Mutating a nanobody against the C-terminal domain of MinC

The nanobody covered a patch of β-strands and adjoining loops on the C-terminal domain of MinC, a septum formation inhibitor from Campylobacterota. All structures and effects described here came from prediction, and none was confirmed by experiment.

Target: MKVKQYSIKVFEISIDSQSSFLAFMDKNIIMLKHYLLYLKGEITPAIEEYLNAHEITYTTHLTLRGKTHQELVLKQSDLKIIDDIVRSGQDIKVQSDLLVLNRVNSGAKLQVEGNLIITGNVDGMIFCNGDFMLVKTSKKAMIVFNGVEIDGSLLQNKFNKIIFNGEEIIVTPIEKEPKWA

Starting nanobody: DVQLVESGGGSVQAGGSLRLSCAASGKTSGIKTMGWFRQAPGKEREGVAAGNTGDGNTYYADSVKGRFTVSLDNAENTVYLQMNSLKPEDTALYYCAALFFPPRRKLYPEQIDYWGQGTQVTVSS

Predicted starting complex, target first:
């Protein structure tokens, strides 16, 4: 017998009406398939048929002894854009996603809570807590992704997509250098 | 800017306790983390403990887990470090630190925005 423990995100949905629920599901189905839905309210035969047809994982009972469940709220992210060189001595902090359309010089520091894309070379320090980043770094760069320092030899002075899947960091080089305007 | 003022350092025998405090003043809005680093003679500065001002999460070095407790008073912009069961290897200069970024898993000295002057903790055997 094998036992695994892990955490998953749960969307709690209070069903007001069949039509409003089905419209919400249709709009968000691609995203919602990756989560457990905790459904409150009446599950009509049409709702049940929809959930089964799309193979949606859901429950109507979610009671955990000894713990208070916090309501999960979907947040809308903003994107910040920097079009200038990030220069030595700058320490730029961003709570959103960040797109940098230039290089990051040695002695510069970026600290980003969201996702990060940098189109120029990175010689400075990067701290990113997002789900992914896309960067091209030199061996001089210090890259910390979700608290884990990335070995510069893995980056090989190429554009890399770096993803955190909740357990491990996956570094995928991009075979052809992206062209940006 | 932000100024960090430590207090509470001193000498104590092994097994004893000390409580460090650090008050932040100035432009303190936006501080996401306050915490403690230490540096023993001949060693690199290392993260000890920190607290997140928003969600209240705490982080501890493995060497101090169960013995040290970090706490925050957000109304006073003050961080505390309760150090119990002190050992001679805890002897170090202890620095207060403030970060405008919420770290994950580990404290990196490179992320620190403001440092205190340091307060000496000496634990005799």

Residues are numbered sequentially along each chain, with no antibody scheme. Target M125, F127, M142 and V144 formed a hydrophobic patch, accompanied by polar or charged residues such as K93, K109, Q111, E113, N129 and N146. The binder met this surface with CDR3. Each round mutated the template, meaning the best design so far, and was compared with it.

Round 1. Introducing F101→Y, R104→P and R105→G into the binder sharply decreased its predicted affinity. Binder F101 had rested on target Q111, V112, E113 and N129, while the two arginines covered N129, N146 and V148. The variant could not be placed reliably. Proline and glycine may have reshaped CDR3, but the three mutations could not be separated.

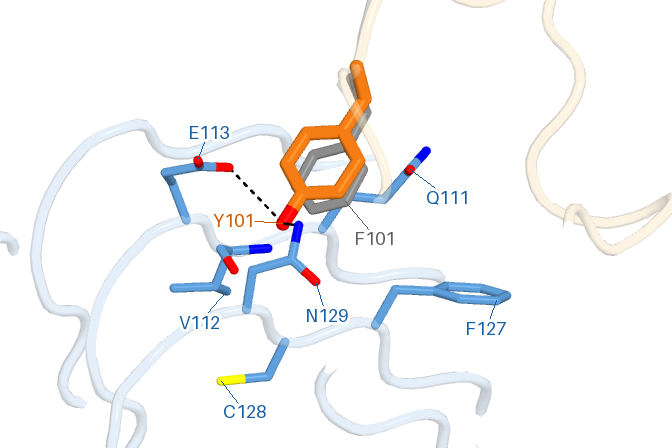
F101→Y beside target Q111, V112, E113 and N129, with the old side chain gray, the new one orange and target residues blue. In every panel, a dashed line is a polar contact in that particular model; a bond that most other predictions lack is treated as absent in the text.

Round 2. The variant carrying R104→F, Y108→W and Q111→Y was strongly affinity-reducing in the model. Binder Y108 had lain on target F127, M142 and V144 and hydrogen-bonded to the G147 backbone, and binder Q111 had also touched F127. No dependable complex emerged. Two larger rings may have crowded this patch, although the change at 104 could also have contributed.

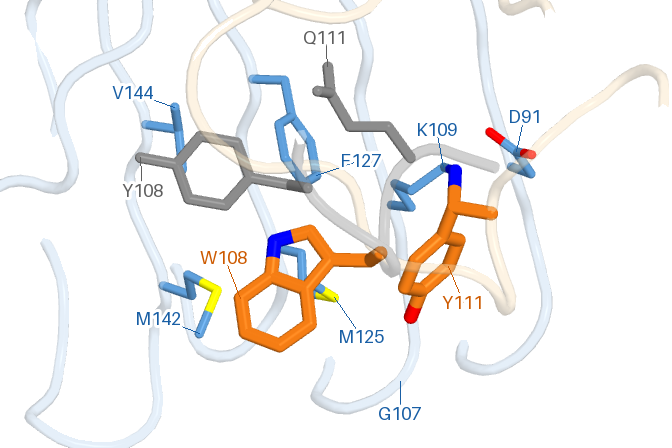
Y108→W and Q111→Y near target M125, F127, M142 and V144.

Round 3. When R105→Y was put into the binder, predicted affinity held about level. The arginine had hydrogen-bonded to the backbone of target N146 and leaned on V148, whereas the tyrosine made no lasting contact. Those interactions therefore seemed dispensable. The starting design remained the template.

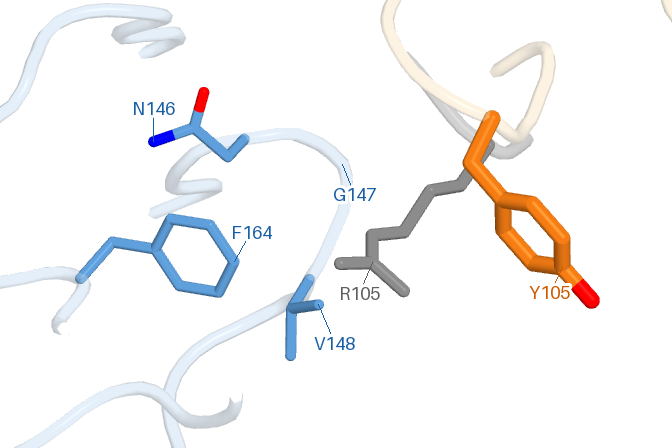
R105→Y near target N146, G147 and V148.

Round 4. Introducing F101→M, Y108→F and E110→G decreased predicted affinity. Binder M101 kept the old contacts and added target F127. F108 stayed on the hydrophobic patch and reached E149 but, lacking a hydroxyl, made no hydrogen bond to G147. G110 retained the backbone bond to target K109 while giving up M125, F127 and M142, and the bond between binder Q111 and target Q111 also disappeared. Several of these changes could have mattered.

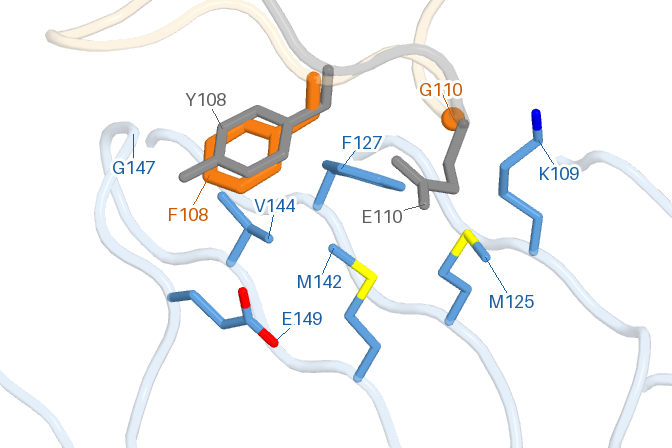
Y108→F and E110→G with target K109, M125, F127, M142 and G147.

Round 5. The pair F101→M and E110→M was predicted to be affinity-reducing. Binder M101 touched the same residues as the phenylalanine, and M110 kept target K109, M125 and M142 but lost F127. Both this round and the previous one had exchanged a rigid ring at 101 for a flexible chain, a plausible cost, but both had also altered 110.

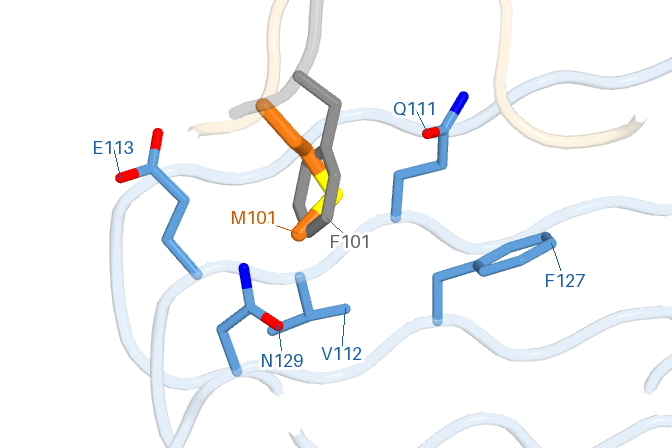
F101→M against target Q111, V112, E113 and N129.

Round 6. When F100→W, Y108→S and D113→H went into the binder, predicted affinity fell steeply. Binder F100 had lain against target K93, and D113 had formed a salt bridge with that lysine, despite the like charge of target D91 nearby. The variant's position was too uncertain to read contacts from. Serine could hardly cover the patch as Y108 had, and histidine removed the negative charge, so either may have contributed.

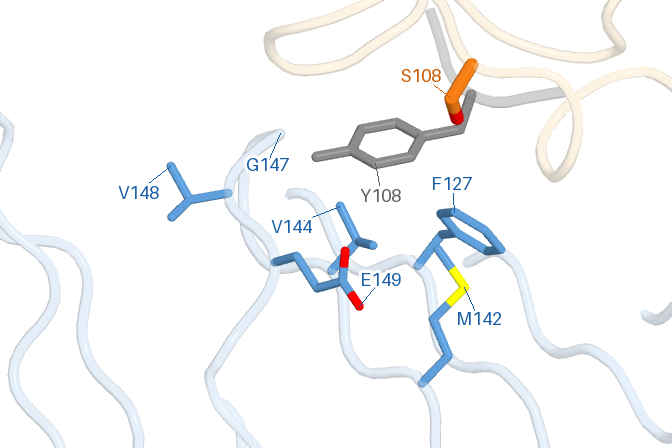
Y108→S, laid onto the earlier design's pose, with target F127, M142, V144 and G147.

Round 7. Introducing Q111→M into the binder increased its predicted affinity. The glutamine had hydrogen-bonded to target Q111 and touched F127, and the methionine kept only the F127 contact. A nonpolar chain of similar size probably suited the aromatic ring better, enough to outweigh the lost bond. This variant became the template.

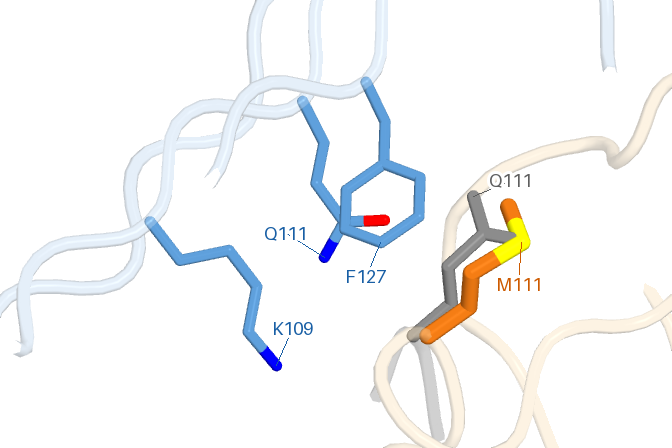
Binder Q111→M beside target K109, Q111 and F127.

Round 8. The variant with F100→E and E110→Q was roughly affinity-neutral in the model. Binder E100 still lay along target K93 and added a salt bridge to it. Q110 preserved the backbone bond to target K109 and the packing on M125, F127 and M142, suggesting that this position did not need a charge. Neither mutation was kept at this stage.

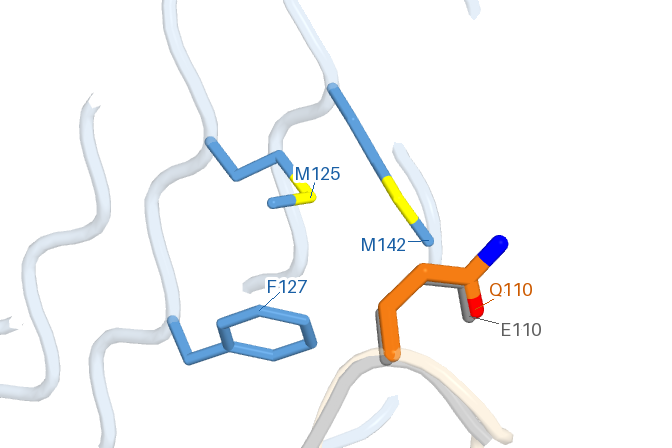
E110→Q against target M125, F127 and M142.

Round 9. With F100→E and R104→K in the binder, predicted affinity held. The salt bridge to target K93 formed again, and binder K104 rested on target N129 and N146 as the arginine had. Exposed salt bridges often gain little over contact with water, which might explain the flat result. The template stayed the same.

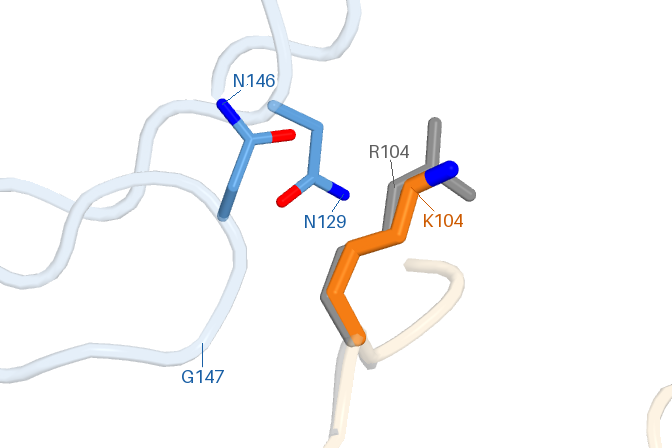
R104→K beside target N129, N146 and G147.

Round 10. Introducing G30→S and M111→F greatly decreased predicted affinity. Binder position 30, in CDR1, made no stable contact either way. F111 spread beyond target F127 onto Q111, M125, I126, M142 and V144, and binder R104 gained a salt bridge with target E113. However, binder Y108 lost F127 and binder F101 lost N129. The ring seemed to gain its contacts by displacing its neighbours, though an effect of S30 could not be excluded.

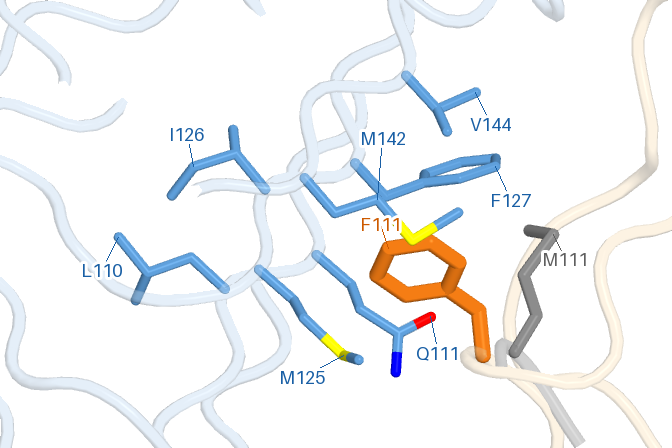
M111→F among target M125, I126, F127, M142 and V144.

Round 11. The combination of F100→Q, R104→H and K106→N was predicted to be strongly affinity-reducing. Binder Q100 stayed on target K93, and H104 kept N129 and N146 while adding a bond to the N146 backbone. N106 hydrogen-bonded to the backbone of target G147, which the lysine had only grazed. These contacts did not explain the drop.

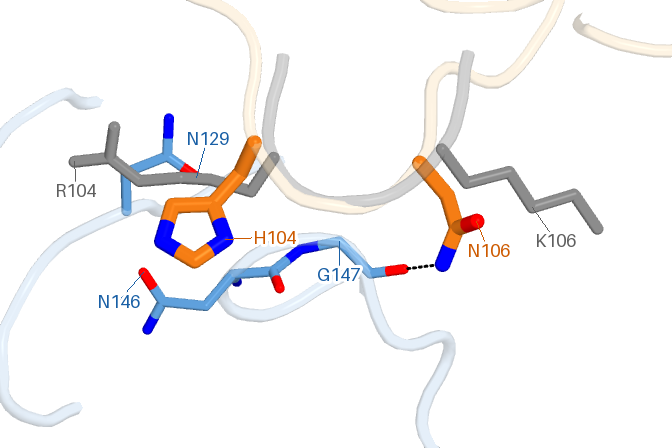
R104→H and K106→N near target N129, N146 and G147.

Round 12. When R104→K was put in alone, predicted affinity hardly moved. Lysine made the same contacts with target N129 and N146, so the two long, positive side chains appeared interchangeable. The template was left as it was.

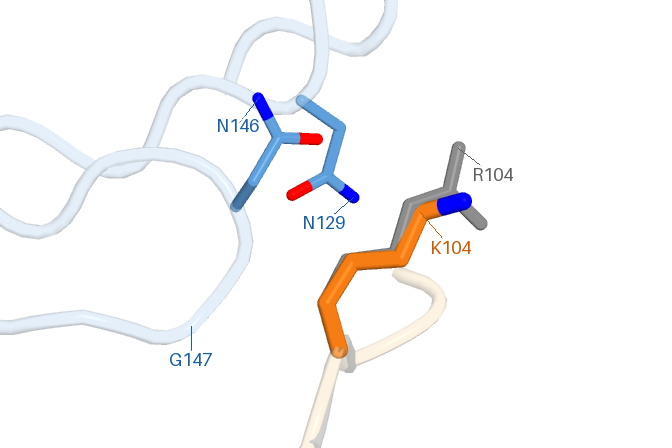
R104→K with target N129, N146 and G147.

Round 13. Introducing P103→V, R104→K and E110→Q increased predicted affinity. Binder position 103 had no persistent target contact before or after, and K104 kept the arginine's partners. Q110 held target K109, M125 and M142 but slipped off F127. The contacts offered no reason for the gain. Replacing the proline may have relaxed the loop, but that mutation was never tested alone. All three entered the template.

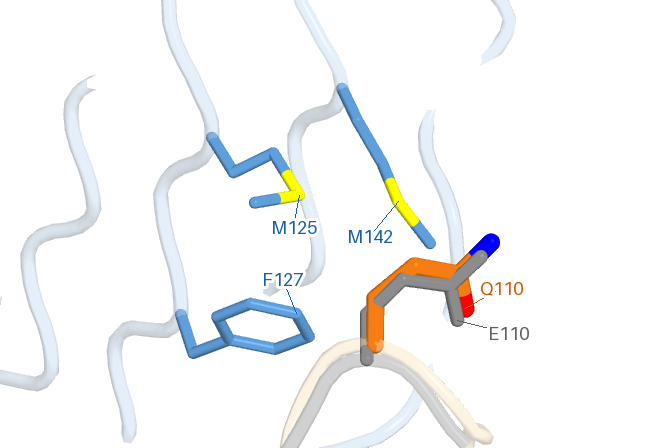
E110→Q near target M125, F127 and M142.

Round 14. The variant with F100→E and I112→V was affinity-enhancing in the model. Binder E100 made its salt bridge to target K93, position 112 remained without a regular contact, and binder Q110 regained target F127. The same bridge had brought no clear gain in rounds 8 and 9, so the benefit may have depended on V112 or on the altered loop. Both mutations were carried forward.

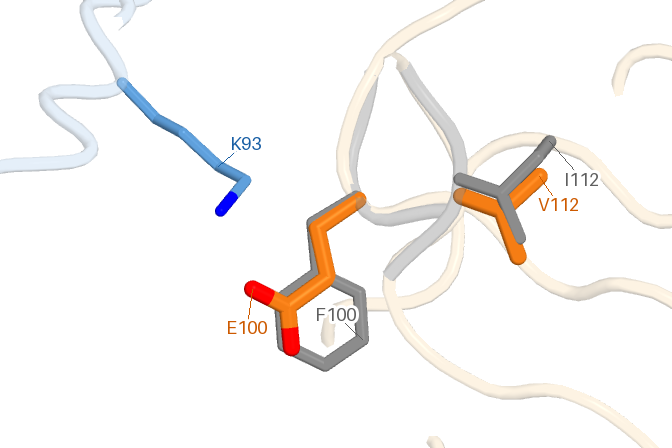
F100→E and I112→V, shown with target K93.

Round 15. When P102→M and Y108→H went into the binder, predicted affinity fell a long way. M102 kept the proline's contacts with target E113 and N129 and added a backbone bond to E113. In the template, binder Y108 had covered target F127, M142 and V144 and bonded to the backbones of G147 and E149, whereas histidine touched only F127 and V144. The shorter, more polar ring was a likely cause, although losing the proline's rigidity may also have counted.

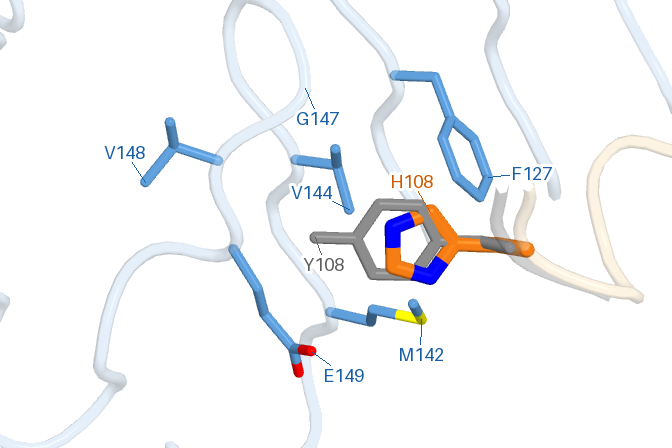
Y108→H with target F127, M142, V144, G147 and E149.

Round 16. Introducing K32→N, F101→N and K104→S sharply decreased predicted affinity. In the template, binder K32 of CDR1 had formed a salt bridge with target E113, F101 had spanned target Q111, V112, E113, F127 and N129, and K104 had rested on N129 and N146. No trustworthy arrangement was found for the variant. Three short, polar side chains probably removed too much of the interface at once.

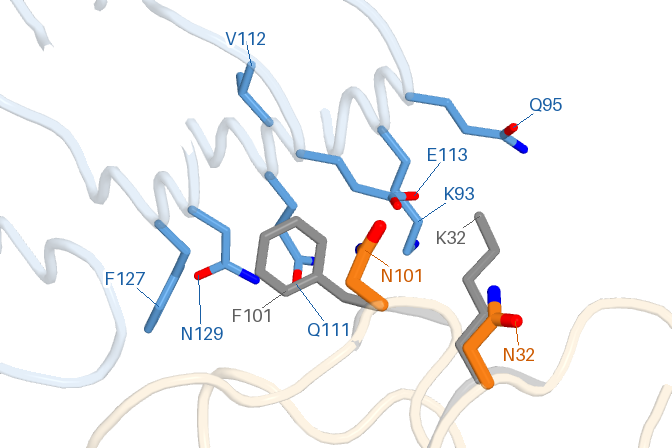
F101→N and K32→N, laid onto the earlier design's pose, near target Q111, V112, E113, F127 and N129.

The best design was that of round 14, carrying F100→E, P103→V, R104→K, E110→Q, Q111→M and I112→V. Its interface was modelled with confidence, and its predicted affinity was far above that of the start.

Final nanobody: DVQLVESGGGSVQAGGSLRLSCAASGKTSGIKTMGWFRQAPGKEREGVAAGNTGDGNTYYADSVKGRFTVSLDNAENTVYLQMNSLKPEDTALYYCAALEFPVKRKLYPQMVDYWGQGTQVTVSS

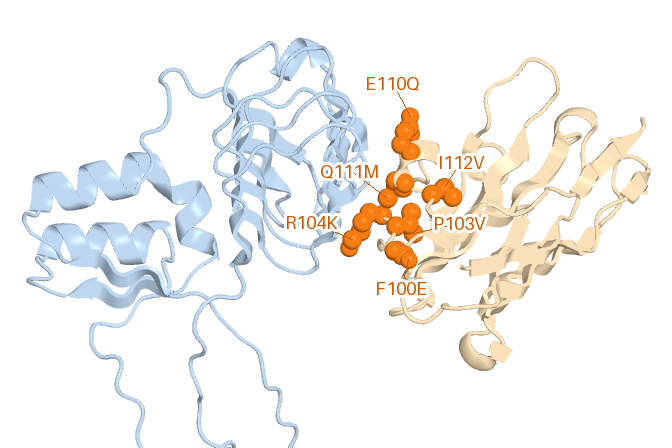
The final complex, with the target pale blue, the binder pale orange and side chains that differ from the start as orange spheres.

The predictions favored a binder that covered the target's hydrophobic patch without crowding it. That meant tyrosine at binder 108, whose ring and hydroxyl could reach both the patch and the adjacent backbone, methionine at 111 against target F127, and glutamine or glutamate at 110 beside target M125 and M142. They also favored keeping binder F101 and P102 near target E113 and N129, and lysine or arginine at 104. In the best design, binder E100 and D113 paired with target K93 and binder K32 with target E113, while position 105 had appeared tolerant. The changes to avoid were replacing binder F101 or Y108 and putting a ring at 111. Every such variant was predicted to bind more weakly, though each also carried other mutations.